# Mutating a minibinder against an MBL fold metallo-hydrolase

The target is an MBL fold metallo-hydrolase from Bacillota.

Target sequence: METYCIPIKHANCYLVQINDFYIAIDAGWPGYIHEYVESLKSYNIRPERIKYLIVTHFHPDHAGLVENIKKFGTCFILFDHQIPYIQVMEKMIRSDRFYLPLDMNSNVVLNTDESKSFFKENNIPAQVIKTIGHSDDSISVVFKDGSAFIGDLHSPNLIMEDDYKSKQSWCDLKLKGARIIYPAHGNSYRLEV

Starting binder: SSLAERVIRRMEQIALEFKAWLREEVRRGRLSRKEGRRIMYEFVDLLNRLAGEFLEEERRRGR

A model of the two together, with the target as the first chain:
Amino acid sequence: METYCIPIKHANCYLVQINDFYIAIDAGWPGYIHEYVESLKSYNIRPERIKYLIVTHFHPDHAGLVENIKKFGTCFILFDHQIPYIQVMEKMIRSDRFYLPLDMNSNVVLNTDESKSFFKENNIPAQVIKTIGHSDDSISVVFKDGSAFIGDLHSPNLIMEDDYKSKQSWCDLKLKGARIIYPAHGNSYRLEV
Amino acid sequence: SSLAERVIRRMEQIALEFKAWLREEVRRGRLSRKEGRRIMYEFVDLLNRLAGEFLEEERRRGR
Repeated sequence: METYCIPIKHANCYLVQINDFYIAIDAGWPGYIHEYVESLKSYNIRPERIKYLIVTHFHPDHAGLVENIKKFGTCFILFDHQIPYIQVMEKMIRSDRFYLPLDMNSNVVLNTDESKSFFKENNIPAQVIKTIGHSDDSISVVFKDGSAFIGDLHSPNLIMEDDYKSKQSWCDLKLKGARIIYPAHGNSYRLEV
Repeated sequence: SSLAERVIRRMEQIALEFKAWLREEVRRGRLSRKEGRRIMYEFVDLLNRLAGEFLEEERRRGR
């Protein structure tokens, strides 16, 4: 399974190739669609081959281009527990002239328990789990090959002793088979035993 | 390994050293656990922003 990184400023967006299409994970900052498209061109990826988009959480540096990417024909998969956090984020960035507000009527809405069966029906070997600690709407996408896209979940070696939410999220990731970590900031790394 | 990758790895090492110092300050009672966690994660957020700015500049220089 091939993974491509599209850094937008300090935040990593990812594309995961599934046969002849791609799953996008995270959507960078508002106003950066040109940089996103330039990265697609550098990888020789056609925008219309991006079939699905998932965001790990609704902060401006991860959800900034959702409506821009949907214009490629991309299906945005929105997890139901994240919905209240859209309004919170959009209030924070309402003055950003480049931000396109999310159209709530044109998305596929799931809960995280439904993600595995939804992806199986579409031949995608993945599931989505809640991985809170950075934000209460944070999710991770975990693939059968052990690749995990964790957004801003704090790395295991940087978690403070009393951060039980982040510790539980790492336990859940490991239980689901995470081995290779793709963070939204910095480099990918392998989990050690 | 590129120059940019080496700089980012060094920043990660610095974060680990800072964590070790904060843990000791909490253990000695000079900081509460909540204060230590807040300071640690604010530091990590700052490092992530600086790393991103550095990587963007290195990309512009063609590295």

All structures and binding outcomes here are computational predictions, and none has been measured.

## E12H and M40H

Binder residue E12, in helix 1, has no lasting target contact, while M40, in helix 2, rests against the target's L158 and M160. Both become histidine, and predicted binding declines.

No reliable bound structure emerges. A polar ring may suit those two greasy side chains poorly, though E12H could also contribute.

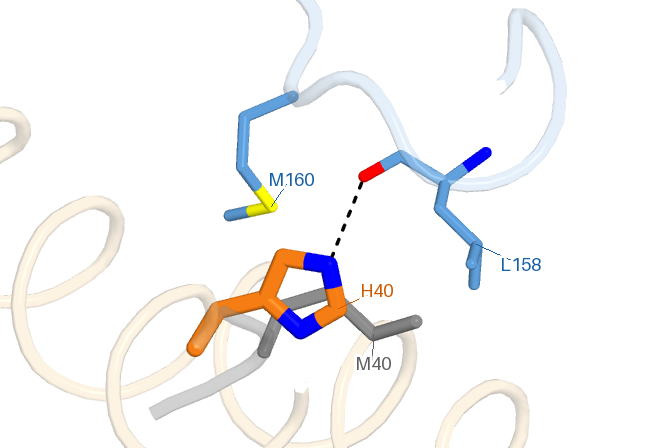
M40H beside target L158 and M160, with the old side chain in gray, the new one in orange and target residues in blue. Dashes in these pictures mark polar contacts in a single prediction; the description keeps to bonds found in a majority of the models.

## L16F and R37K

The binder's L16 touches target N157 and L158. Its R37 lies along target M160, D162 and D163, forming a salt bridge with D162. Should L16F and R37K be adopted, the target is expected to be held more weakly.

The binding mode is uncertain. Lysine keeps the charge but lacks arginine's broad, flat tip, and phenylalanine may be too bulky.

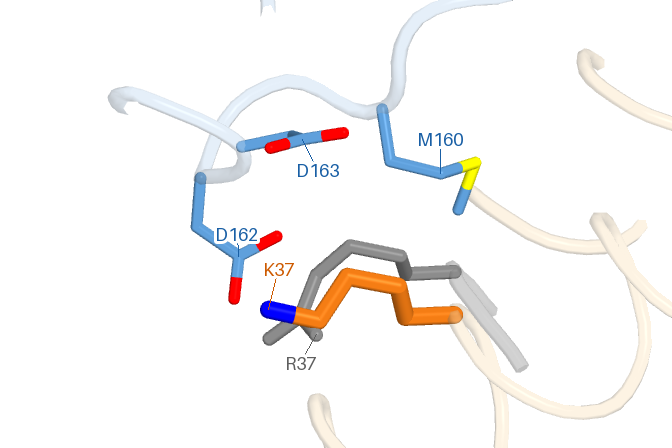
R37K with target M160, D162 and D163.

## N48L and G52Y

In helix 2, N48 sits against target H185, and G52 grazes target K9 and H10. The N48L/G52Y variant behaves in the model much like the starting design, which remains the current lead.

L48 keeps the H185 contact. Y52 lies against K9 and H10 and hydrogen-bonds to the K9 backbone, but binder K19 loses its packing against target N157. Gains and losses may cancel.

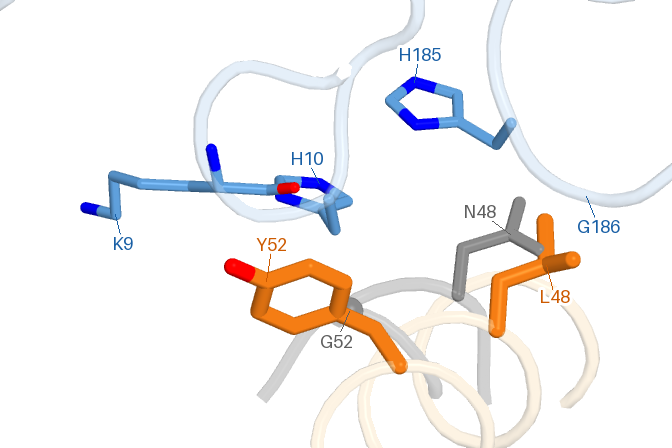
G52Y and N48L with target K9, H10, H185 and G186.

## R23K and R37G

Binder R23 and R37 form salt bridges with target E161 and D162, respectively. With R23K and R37G, the predicted hold is far looser than the current lead's.

The complex cannot be modelled with confidence. Glycine removes the whole side chain facing this acidic loop and tends to weaken helices, making it the likelier culprit.

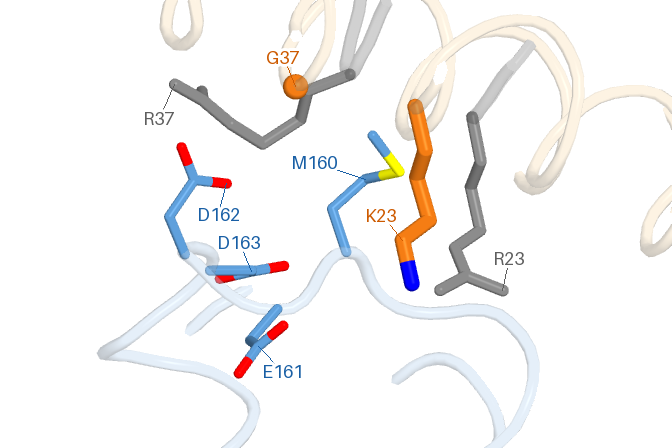
R37G and R23K with target residues M160 to D163.

## R23E and E56R

R23E reverses the charge facing target E161, and E56R reverses that of a helix 2 residue that just brushes target K9. The pair outperforms the current lead in the prediction and replaces it.

E23 lies against target M160 and E161 and hydrogen-bonds to the E161 backbone, despite the nearby like charge. Binder K19 gains contact with M160 but loses its backbone hydrogen bonds to target N157 and I159. R56 only skims target P7 and K9. The new fit around M160 may outweigh the repulsion, but neither mutation is tested alone.

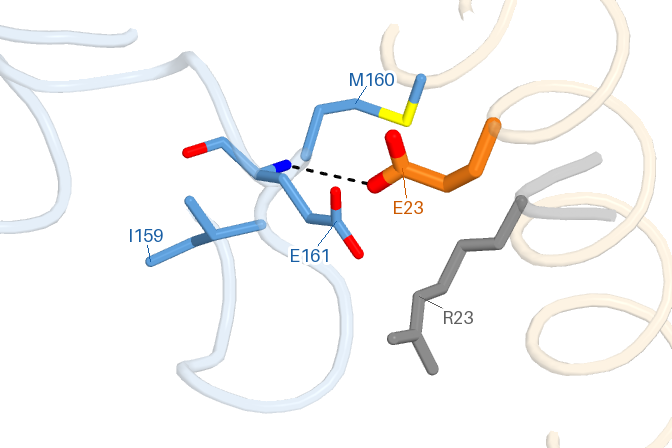
R23E with target I159, M160 and E161.

## L22I and L55D

The binder's L22 and L55 make glancing contact with target M160 and N187, respectively. Changing them to isoleucine and aspartate gives a computed regression from the current lead.

I22 settles against M160, but D55 has no steady partner, and binder E23 stops packing against target E161. Those losses may outweigh the gain.

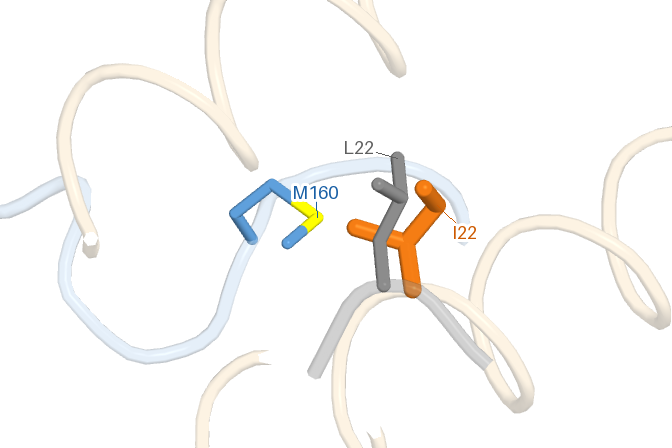
L22I next to target M160.

## L16Y, E23K and E53G

Binder L16 touches target N157 and L158, E23 meets target M160 and E161, and E53 has no stable contact. The mutations are L16Y, E23K and E53G, and predicted binding falls.

K23 forms a salt bridge with E161, and G53 grazes target K9 and H10. Binder I8, A15 and K19 also pick up contacts. However, Y16 loses L158, and both positions 19 and 23 lose M160. Nonpolar packing may matter more here than matching charges.

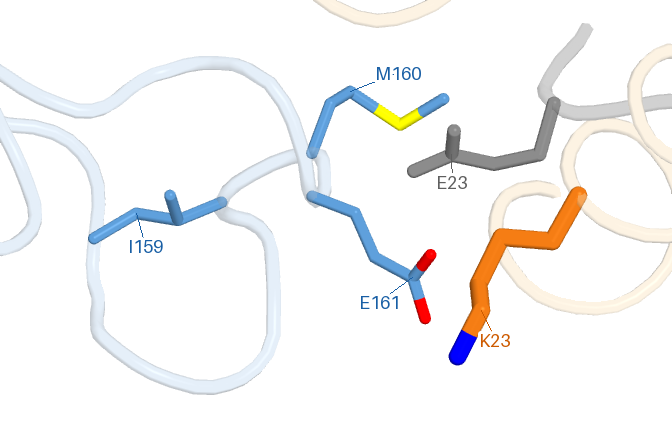
E23K with target I159, M160 and E161.

## K19R, M40P and L55H

Binder K19 and M40 both lean on target L158 and M160, while L55 brushes target N187. With K19R, M40P and L55H, the target is predicted to be held far more weakly.

No trustworthy complex results. Proline in the middle of helix 2 probably distorts it, though the other mutations may share responsibility.

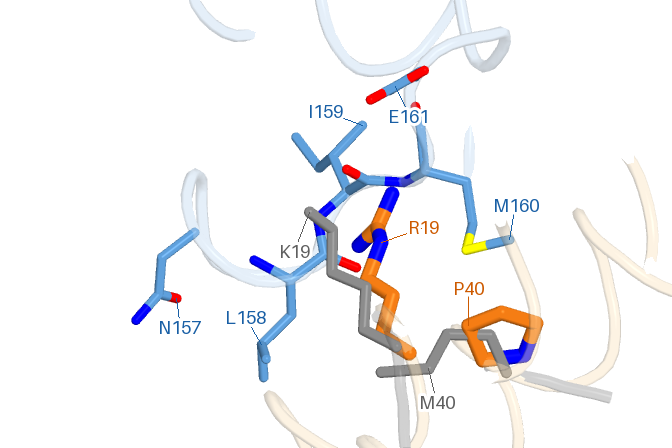
K19R and M40P, overlaid on the earlier design's pose, with target residues N157 to E161.

## K19Q, R33N and L55T

This variant changes K19 and L55 again, along with binder R33, which touches target D162. K19Q/R33N/L55T is modelled as a severely compromised binder.

Its placement is unresolved. Removing two positive charges near an acidic loop could hurt, as could shortening the chain that reaches L158 and M160.

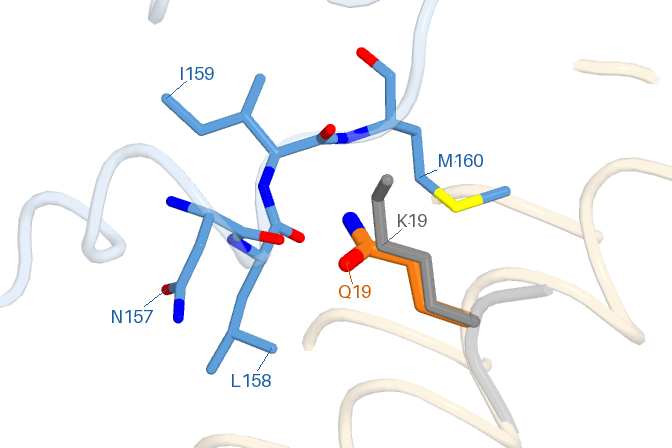
K19Q, overlaid on the earlier design's pose, with target residues N157 to M160.

## K19Y and M40L

Two binder residues sharing target L158 and M160 change together, through K19Y and M40L. Against the current lead, the computed hold is much looser.

Again, no dependable structure appears. A ring and a branched chain may fit less well than flexible lysine and methionine, which suggests that hydrophobicity alone is not enough.

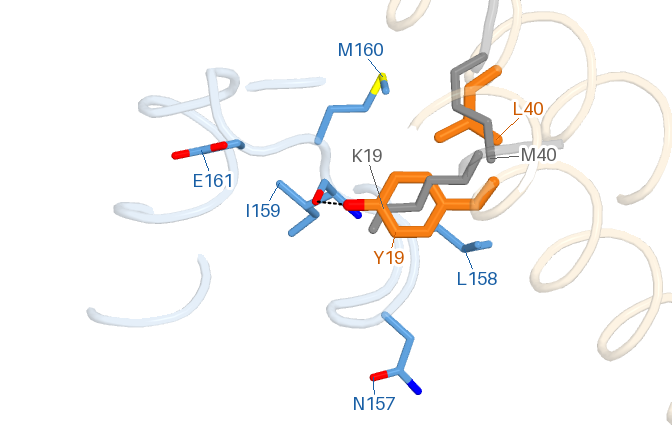
K19Y and M40L with target residues N157 to E161.

## R49E, A51Q and L55K

In helix 2, R49 rests on target H10, A51 has no persistent contact, and L55 skims target N187. The R49E/A51Q/L55K set is predicted to outperform the current lead, and it is carried forward.

K55 hydrogen-bonds to N187, while E49 only grazes H10 and Q51 finds no partner. Lysine's long reach and donor tip plausibly suit the asparagine, though the gain belongs to all three mutations together.

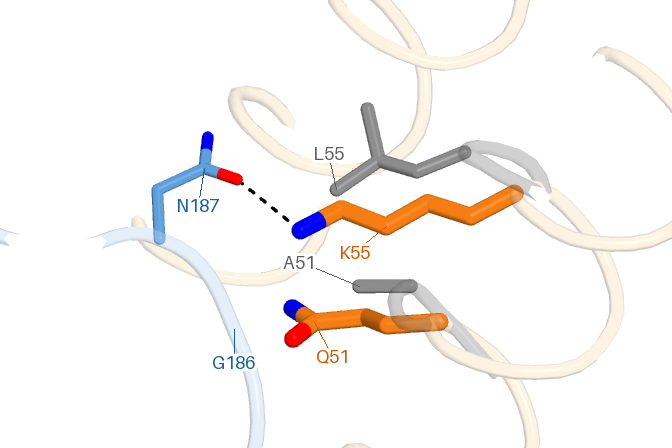
L55K and A51Q with target G186 and N187.

## L16H and K19A

Binder L16 and K19 now both touch target N157 and L158, with K19 also reaching M160. L16H with K19A is a large predicted regression.

The model finds no convincing arrangement. Alanine's short side chain and histidine's polarity probably strip away much of helix 1's nonpolar contact.

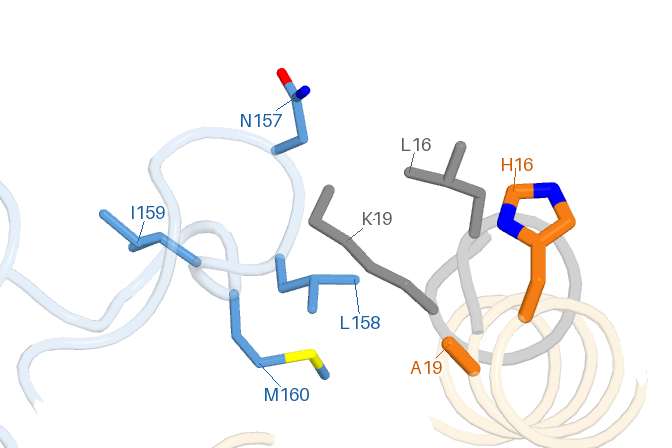
K19A and L16H with target residues N157 to M160.

## L16S and N48T

Binder L16, against target N157 and L158, becomes serine, and N48, against target H185, becomes threonine. The computed outcome is a decline in binding.

T48 retains H185, but S16 hardly reaches either partner. Serine seems too small to cover the surface that leucine does.

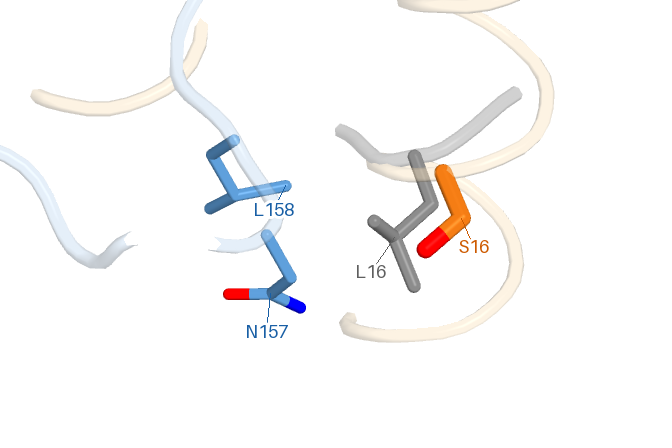
L16S with target N157 and L158.

## L22Y and R27D

In helix 1, L22 lightly touches target M160, and R27 forms a salt bridge with target E161. Should L22Y and R27D be adopted, the hold is expected to be far weaker.

No clear binding mode is found. D27 would add another negative charge near binder E23 and target E161, and tyrosine may crowd M160.

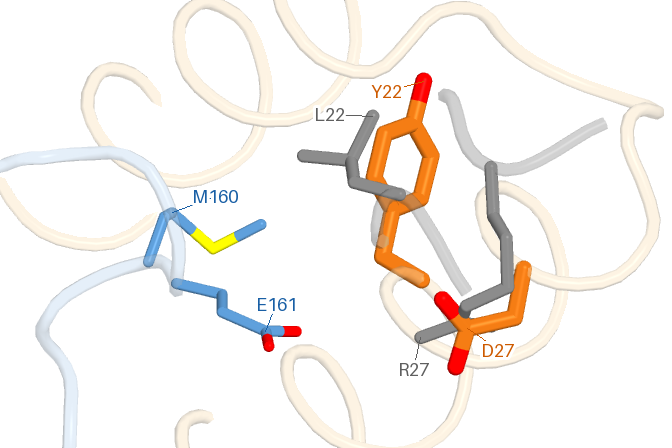
L22Y and R27D with target M160 and E161.

## R33P and N48L

Binder R33 contacts target D162, and N48 contacts target H185. The R33P/N48L variant behaves as an improved binder in the prediction and becomes the current lead.

Both contacts survive, and binder V44 gains one with target H154. Proline is often tolerated at the start of a helix, where position 33 sits, and leucine may pack better against the H185 ring. N48L only tied when paired with G52Y, so the credit remains shared.

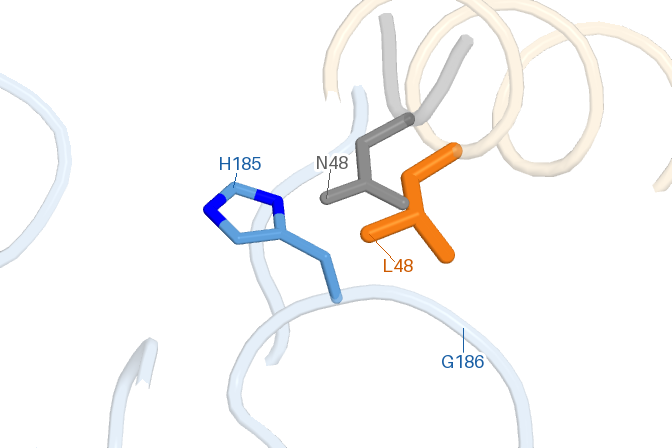
N48L with target H185 and G186.

## What the target favors

The best design overall combines R23E, R33P, N48L, R49E, A51Q, L55K and E56R. It has a confidently modelled interface and is predicted to bind far better than the start.

Final binder: SSLAERVIRRMEQIALEFKAWLEEEVRRGRLSPKEGRRIMYEFVDLLLELQGEFKREERRRGR

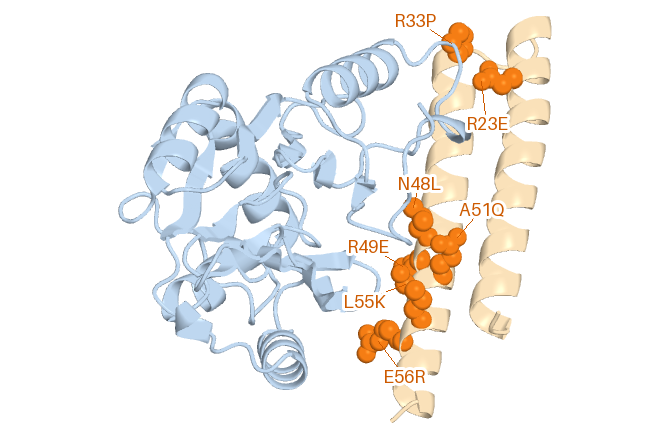
The final complex, with the target in pale blue, the binder in pale orange and mutated side chains as orange spheres.

The predictions favor close packing around target L158 and M160, supplied by leucine at binder position 16 and long, flexible chains at K19 and M40. Binder Y41, never mutated, spans target H154, I159, M160 and D163, hydrogen-bonding to the M160 backbone and D163. Beside it, nonpolar V44 and L48 meet target H154 and H185.

At the target's acidic loop, the models favor keeping binder R37 for D162 and R27 for E161, while position 23 accommodates a glutamate that bonds to the backbone. Further along helix 2, long basic side chains find partners: K55 with target N187 and, in the final model, R56 with target E35.

The changes to avoid are replacements at binder positions 16, 19, 37 and 40, especially tiny residues, rings or a mid-helix proline. Every variant altering one of these positions is predicted to bind worse, though each also carries another mutation.